The target is an XRE family transcriptional regulator from Eubacteriales, possibly a single domain of it: MIIYKIDVLNELKKHGYNTYKIKKEKIFNQTQMQKMRNGEKITFETLNKLCELTELQPGDILEYRKEI

The starting design is a 93-residue minibinder: SVAEEEAALTGAERREVEAWVMRLGNIIDDYENPILAEIKKGNMSVKKLERIQREVAPMLLKQIEGAKHPRVVASHVMTHLRESFDEARRRLQ

Structure prediction before any mutation:
Amino acid sequence: MIIYKIDVLNELKKHGYNTYKIKKEKIFNQTQMQKMRNGEKITFETLNKLCELTELQPGDILEYRKEI
Amino acid sequence: SVAEEEAALTGAERREVEAWVMRLGNIIDDYENPILAEIKKGNMSVKKLERIQREVAPMLLKQIEGAKHPRVVASHVMTHLRESFDEARRRLQ
Repeated sequence: MIIYKIDVLNELKKHGYNTYKIKKEKIFNQTQMQKMRNGEKITFETLNKLCELTELQPGDILEYRKEI
Repeated sequence: SVAEEEAALTGAERREVEAWVMRLGNIIDDYENPILAEIKKGNMSVKKLERIQREVAPMLLKQIEGAKHPRVVASHVMTHLRESFDEARRRLQ
């Protein structure tokens, strides 16, 4: 299954995107934030924006792991 | 009014206000993350959440006293604090 390798919200915070800024600039809505917080599925549009803001590649954020 | 004061800020003053709001927003995030973790564990109540909010708000206001435009900073910070705790409360329900 596909999993998150990093704490996405903490990585955004390190790049100057705390919860206040994300909400003020409407970067992500509350549902998108909750999905990232819980490691749930996001859209490619959300992933693209996440990569743009964190300056990471998709493979730095997500990983395929074989279920056991 | 606070809105009139904010509208009159220079670019430099606006950037200083934003820096203050961002710094205090980071503090709010630091309180929010443990709260959300405790909610996920089923170890939070509305009463406990409201107690934490009552403790955090005066601490933030005291720090804001150091800002040049404390009413403008407080307007943004305290609105954000309220909205963050309202969201946490909704998850409890």

The site is a largely helical, lysine-rich surface. It includes the target's Lys13, a loop bearing Asn18, then Thr19, Tyr20, Lys23 and Lys24, and farther along Gln34, Arg37 and Asn38. The binder meets it with helices 2 and 4. All structures and binding outcomes here come from computation, not measurement. Each trial mutates the incumbent, the best design so far, and is compared with it.

## Trial 1

With p.Asp30Ser + p.Arg91Gly, the binder is predicted to grip the target far worse. Asp30 on helix 2 forms a salt bridge with target Lys13, which neutral serine cannot keep. Arg91 on helix 4 rests against target Gln34, and glycine removes that side chain while tending to loosen helices. The variant has no reliable placement on the target, so its contacts are unknown.

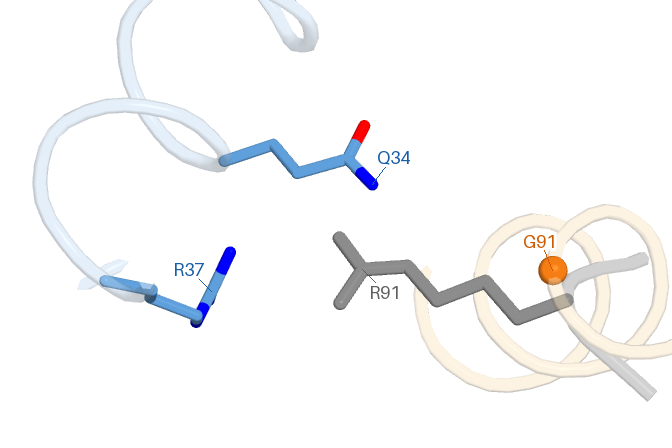
Position 91 in p.Arg91Gly near target Gln34 and Arg37, with the old side chain gray, the new residue orange and the target's residues blue. Dashes in these pictures mark polar contacts in a single prediction; the description keeps to bonds found in a majority of the models.

## Trial 2

Per the model, p.Glu18Arg + p.Val21Arg + p.Glu83Ala probably impairs recognition severely. In the incumbent, Glu18 and Glu83 pair with target Lys24 and Lys23, and Val21 lies against target Tyr20. No trustworthy complex emerges, plausibly because removing acids and adding arginines suits a positive surface poorly.

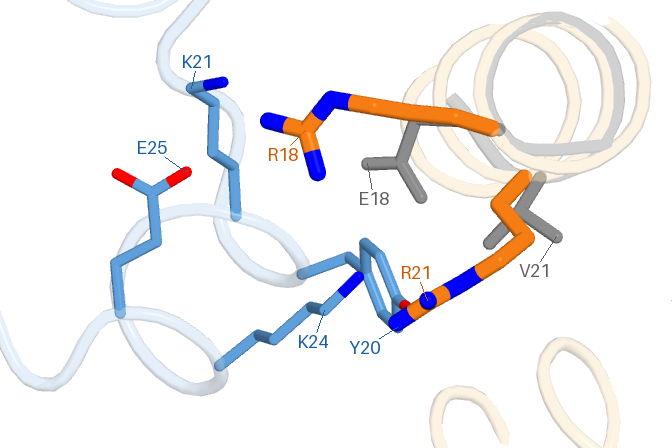
p.Glu18Arg and p.Val21Arg, overlaid on the incumbent's pose, near target Tyr20, Lys21, Lys24 and Glu25.

## Trial 3

Once p.Asp29Asn + p.Leu36Ile + p.Arg91His is introduced, the design becomes a much weaker predicted binder. Asp29 hydrogen-bonds to target Thr19, including its backbone, while Leu36 leans on target Arg37 and Arg91 on Gln34. Asparagine keeps aspartate's shape without its charge, which may weaken those bonds. However, the pose is uncertain and any of the three mutations could be responsible.

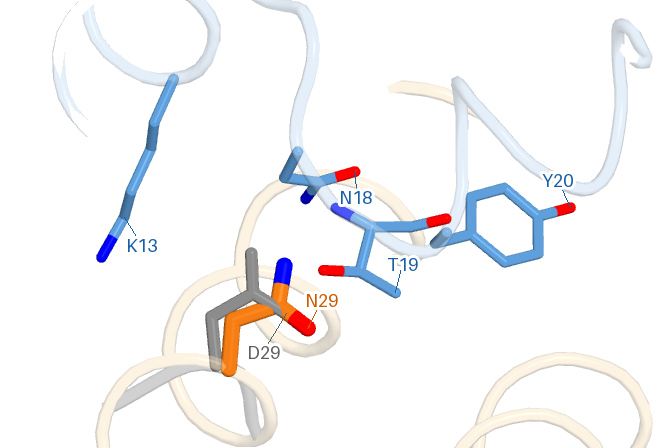
p.Asp29Asn, overlaid on the incumbent's pose, near target Lys13, Asn18, Thr19 and Tyr20.

## Trial 4

With p.Asp30Glu + p.Asn33Gln + p.Glu83Gln, the modelled grip is far worse. The first two lengthen side chains that engage target Lys13 and Arg37, and the third neutralizes the partner of target Lys23. The model cannot place this variant with confidence. Even conservative substitutions may upset polar contacts that depend on reach and charge.

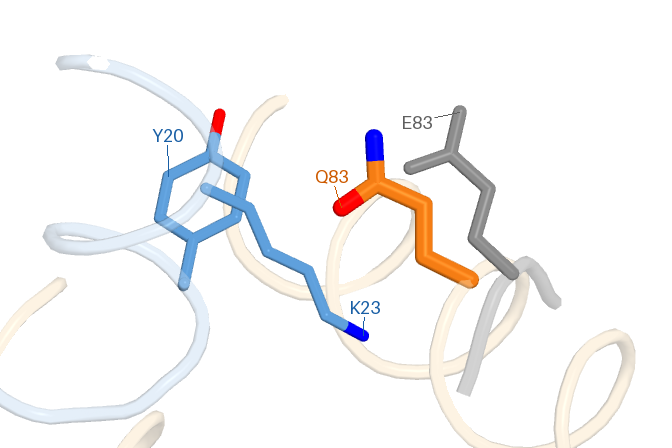
p.Glu83Gln beside target Tyr20 and Lys23.

## Trial 5

Per the model, p.Asp29Tyr + p.His76Val probably damages recognition badly, leaving no dependable pose. His76 on helix 4 only grazes target Tyr20, whereas Asp29 is closely bonded to target Thr19. Putting a bulky ring in place of that small carboxylate is the likelier cause, though it is not tested alone.

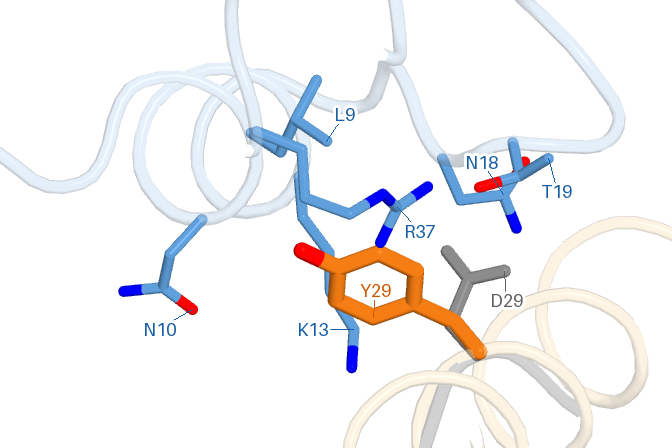
p.Asp29Tyr, overlaid on the incumbent's pose, near target Lys13, Asn18, Thr19 and Arg37.

## Trial 6

Once p.Glu32Asn + p.His80Trp is introduced, predicted binding becomes much weaker. Glu32 merely brushes target Thr19, but His80 sits against both Thr19 and Tyr20. Tryptophan may be too large for that space, although without a credible pose this remains an inference.

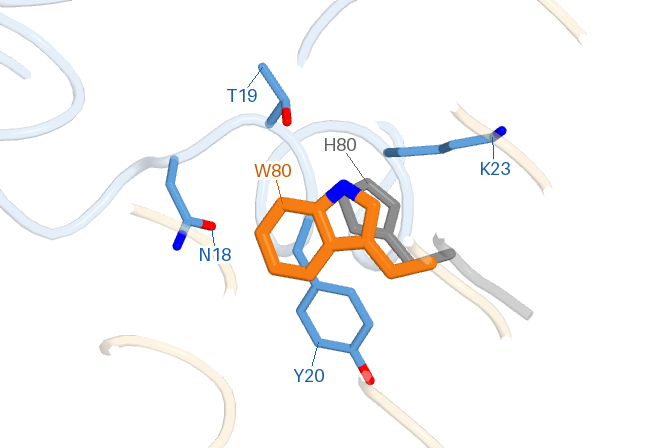
p.His80Trp near target Asn18, Thr19, Tyr20 and Lys23.

## Trial 7

With p.Val21Ala + p.Leu24Gly + p.Arg91Tyr, the binder is predicted to grip better. Ala21 still reaches target Tyr20, and position 24 makes no lasting contact before or after. Tyr91 keeps the contact with target Gln34 without holding a positive charge beside Arg37, which plausibly relieves repulsion.

Elsewhere, binder Glu32 gains a salt bridge to target Arg37, and binder Glu18 gains a hydrogen bond to Tyr20 while coming near the like-charged Glu25. The credit cannot be divided, and all three mutations enter the new incumbent.

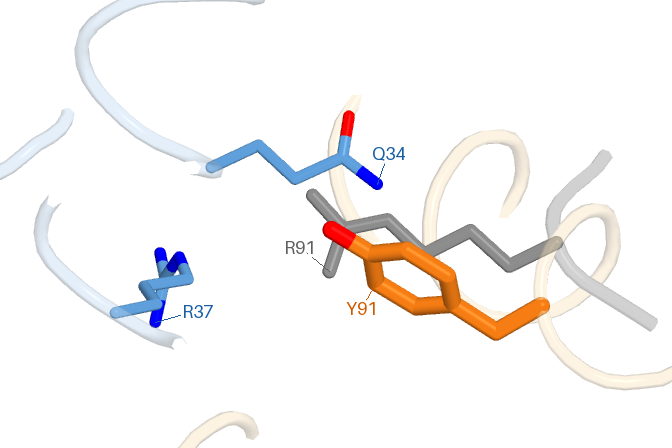
p.Arg91Tyr beside target Gln34 and Arg37.

## Trial 8

Per the model, p.Glu18Asp + p.His80Leu probably impairs recognition greatly, and no convincing pose is found. In this incumbent, His80 hydrogen-bonds to target Thr19 and the backbone of Tyr20, and also touches Lys23. Leucine cannot form those bonds, and the shorter Asp18 may fall short of target Tyr20 and Lys24.

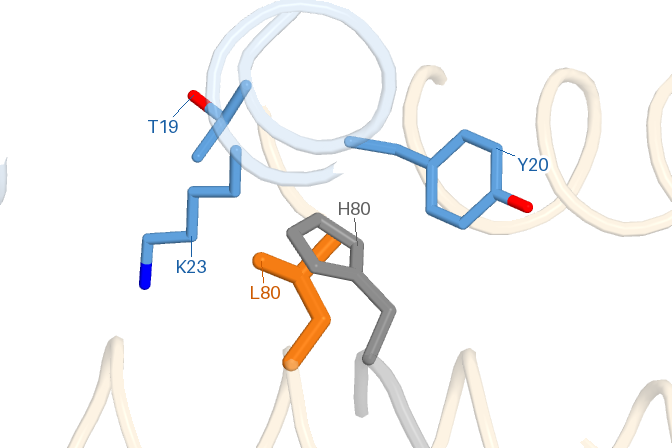
p.His80Leu near target Thr19, Tyr20 and Lys23.

## Trial 9

Once p.Glu32Ile + p.Gly66Ser is introduced, the design becomes a tighter predicted binder. Ile32 gives up the salt bridge with target Arg37 and only skims that residue, while position 66 on helix 3 has no steady target contact either way. The contacts do not explain the gain, though replacing a glycine might steady the helix. Both mutations are carried forward.

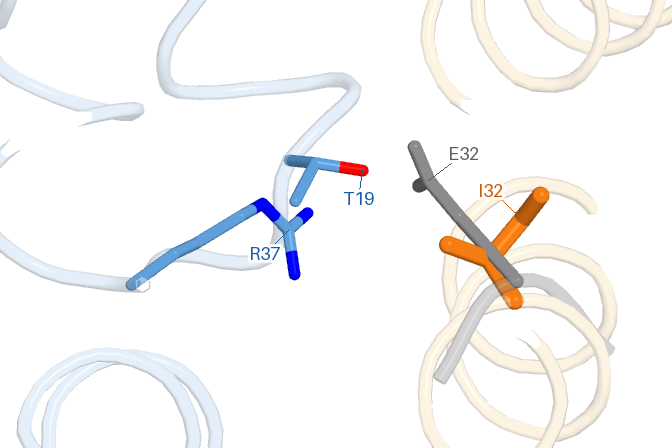
p.Glu32Ile near target Thr19 and Arg37.

## Trial 10

With p.Met59Leu + p.His76Lys + p.His80Leu, the computed grip is far worse. Position 59 stays off the interface, and Lys76 lies against target Tyr20 as His76 did. Leu80 still touches target Tyr20 and Lys23 but loses histidine's hydrogen bonds, and binder Asp29 fits less closely against Lys13 and Thr19. Binder Glu18 and Met22 gain contact with Tyr20, which apparently cannot make up for the lost polar anchoring.

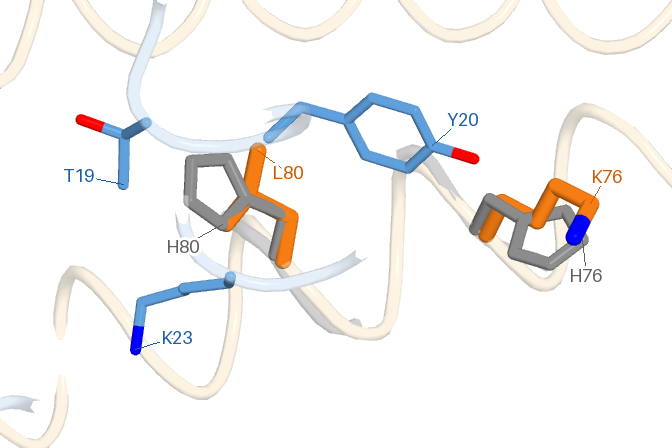
p.His80Leu and p.His76Lys near target Thr19, Tyr20 and Lys23.

## Trial 11

Per the model, p.Asp30Ser + p.Leu36Arg + p.Glu83Gly probably harms recognition severely. The acids that pair with target Lys13 and Lys23 both go, and a positive side chain replaces the leucine against target Arg37. The complex cannot be modelled reliably, but poorer charge matching is a reasonable explanation.

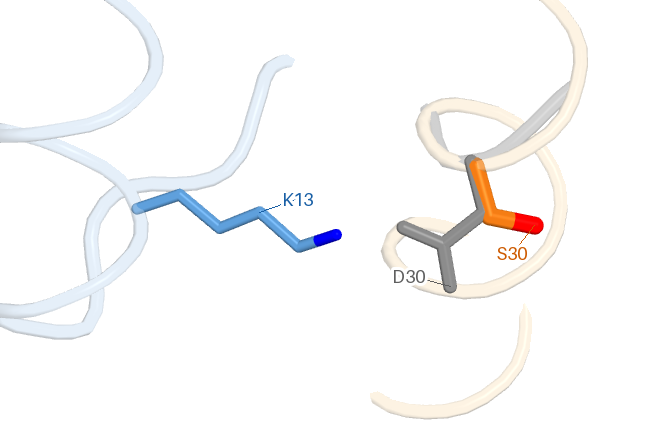
p.Asp30Ser, overlaid on the incumbent's pose, beside target Lys13.

## Trial 12

Once p.Ala21Val + p.Asp30Gln is introduced, the design becomes a weaker predicted binder. Val21 touches target Tyr20 as alanine did, but Gln30 loses the salt bridge to target Lys13 and finds no other partner. Contacts also lapse between binder Glu18 and target Lys24, Asp29 and Lys13, and His76 and Tyr20. The missing charge may matter, or the bulkier valine may shift the fit.

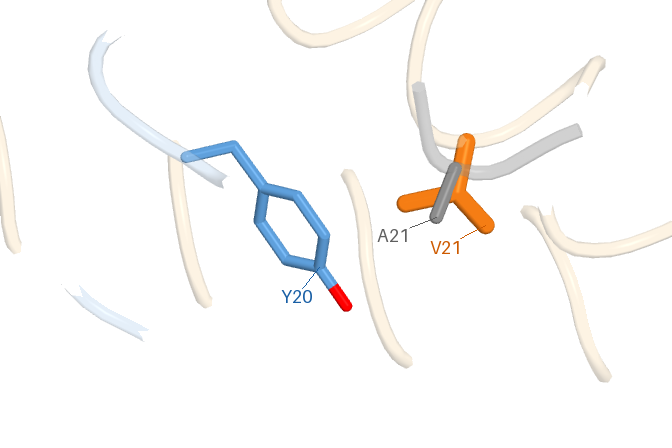
p.Ala21Val beside target Tyr20.

## Trial 13

With p.Asn26Ser + p.Ile32Leu, the binder is expected to grip worse. Ser26 keeps the hydrogen bond to target Asn18 but no longer reaches Lys13, which binder Asp29 also stops touching. Leu32 loses the faint contact with target Arg37. Binder Met22 gains target Tyr20 and binder Glu87 pairs with Lys23, but these seem not to offset the looser hold around Lys13.

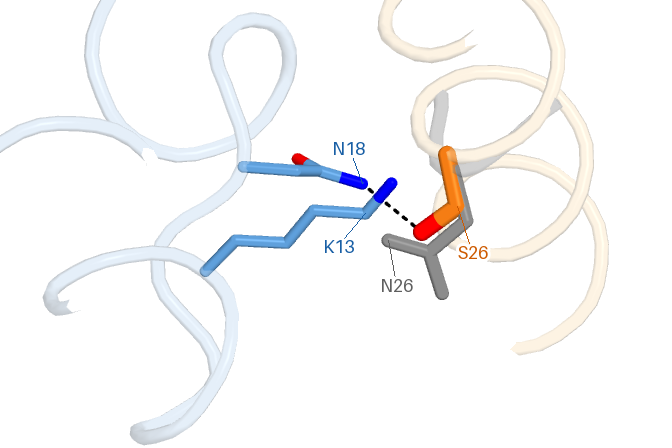
p.Asn26Ser near target Lys13 and Asn18.

## Trial 14

Per the model, p.Asn26His + p.Ile32Ser + p.Tyr91Arg probably impairs recognition greatly. His26 touches target Asn18 but loses both the hydrogen bond to it and the contact with Lys13. Ser32 makes no stable contact. Arg91 gives up target Gln34 and returns a positive charge to the vicinity of Arg37, so both ends of the interface appear to suffer.

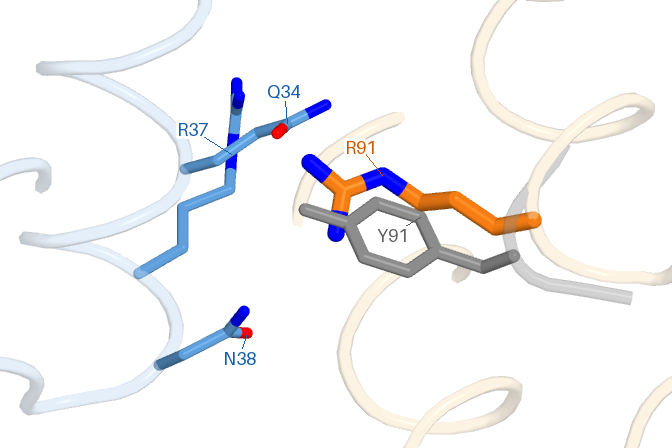
p.Tyr91Arg near target Gln34, Arg37 and Asn38.

## Trial 15

Once p.Ile32Tyr + p.Glu83Arg + p.Tyr91Arg is introduced, the modelled binding becomes much weaker. Tyr32, like isoleucine, only grazes target Arg37. Arg83 loses the salt bridge to target Lys23, and binder Asp29 slips from Lys13. This time Arg91 touches and hydrogen-bonds to target Gln34, yet it remains near Arg37. Added positive charge probably outweighs the new bond.

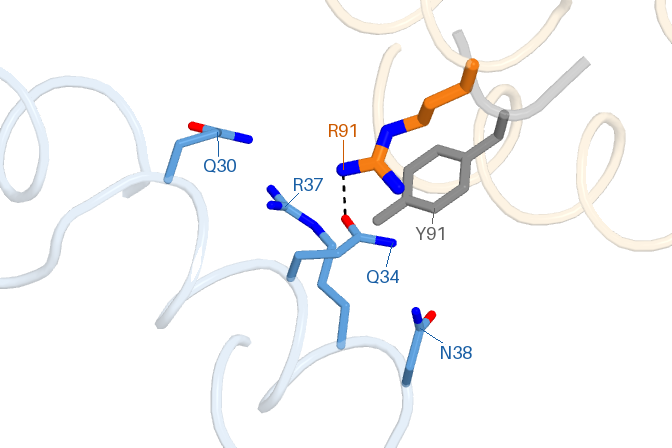
p.Tyr91Arg near target Gln30, Gln34, Arg37 and Asn38.

## Trial 16

With p.Asp29Glu + p.Asn33Val + p.Glu83Leu, the predicted grip is far worse. Glu29 still hydrogen-bonds to target Thr19 but loses the backbone bond and the close fit against Thr19 and Lys13, suggesting that charge alone is not enough here. Val33 loses the hydrogen bond to target Arg37, and Leu83 lets go of Lys23, which binder Glu87 takes up. Binder Asp30 also loses its salt bridge to Lys13, and Glu18 its close contact with Lys24.

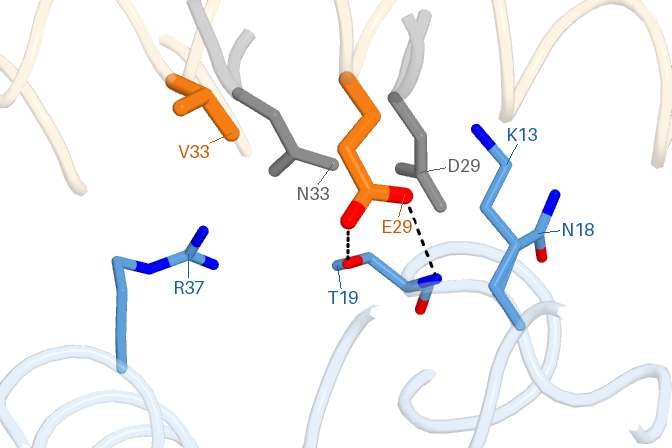
p.Asp29Glu and p.Asn33Val near target Lys13, Asn18, Thr19 and Arg37.

## Trial 17

Per the model, p.Pro34Ala + p.Gln63Met probably enhances recognition. Neither position, on helices 2 and 3 respectively, holds the target before or after. Elsewhere, binder His76 gains a hydrogen bond to target Tyr20, and binder Tyr91 now touches and hydrogen-bonds to Asn38. Proline disrupts helical hydrogen bonding, so its removal may reseat the helices, but Met63 could also contribute. Both mutations join the incumbent.

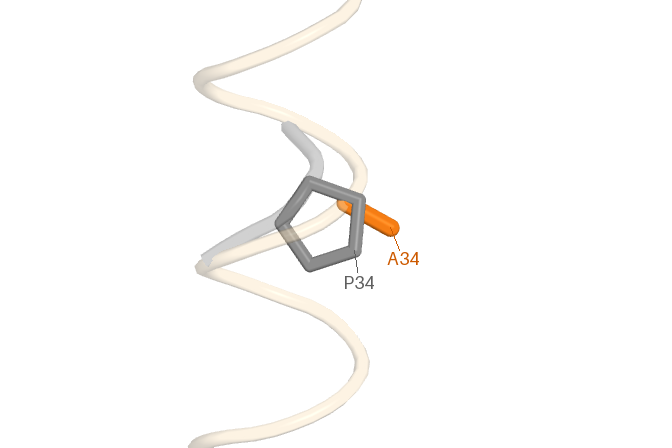
p.Pro34Ala, with no target residue close enough to be drawn.

## Trial 18

Once p.Ala21Trp + p.Asp29Met is introduced, the design becomes a far weaker predicted binder, with no secure pose. Tryptophan may crowd target Tyr20 where alanine fits, and methionine cannot reproduce aspartate's hydrogen bonds to target Thr19. The incumbent stands.

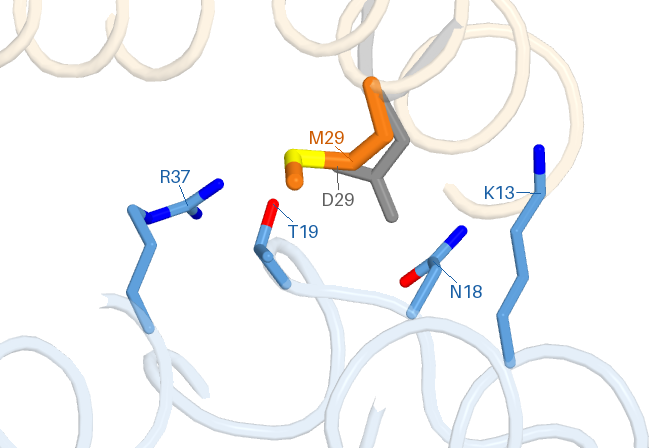
p.Asp29Met, overlaid on the incumbent's pose, near target Lys13, Asn18, Thr19 and Arg37.

## The final design

The best design comes from trial 17 and carries p.Val21Ala + p.Leu24Gly + p.Glu32Ile + p.Pro34Ala + p.Gln63Met + p.Gly66Ser + p.Arg91Tyr. It is predicted to bind far better than the start, with a confidently modelled interface.

Its sequence is: SVAEEEAALTGAERREVEAWAMRGGNIIDDYINAILAEIKKGNMSVKKLERIQREVAPMLLKMIESAKHPRVVASHVMTHLRESFDEARRYLQ

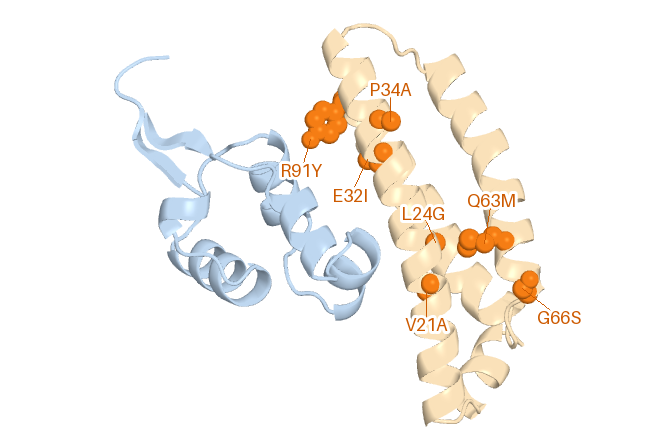
The final complex, with the target pale blue, the binder pale orange and side chains that differ from the start shown as orange spheres.

## What this target wants

The predictions favor a precise polar fit around target Asn18, Thr19 and Tyr20. On helix 2, that means a short aspartate at 29 bonding to Thr19, with Asn26 and the backbone of Met22 bonding to Asn18. On helix 4, it means histidines at 76 and 80, which combine ring contact with hydrogen bonding. A small side chain at 21 suits Tyr20.

Around this core, the predictions favor acids facing the target's lysines: Asp30 for Lys13, Glu18 for Lys24, and a glutamate for Lys23, supplied by position 83 earlier and by 87 in the final model. Near target Arg37 and Asn38 they favor uncharged residues, namely Leu36 and Tyr91. Changes away from the interface, such as removing the helix 2 proline, may also help.

Every trial alters several positions, so these preferences are inferences. On that footing, the predictions argue against adding positive charge at the interface, removing the lysines' acidic partners, placing bulky rings at 21, 29 or 80, and trading the hydrogen bonds of Asp29 or His80 for hydrophobic contact.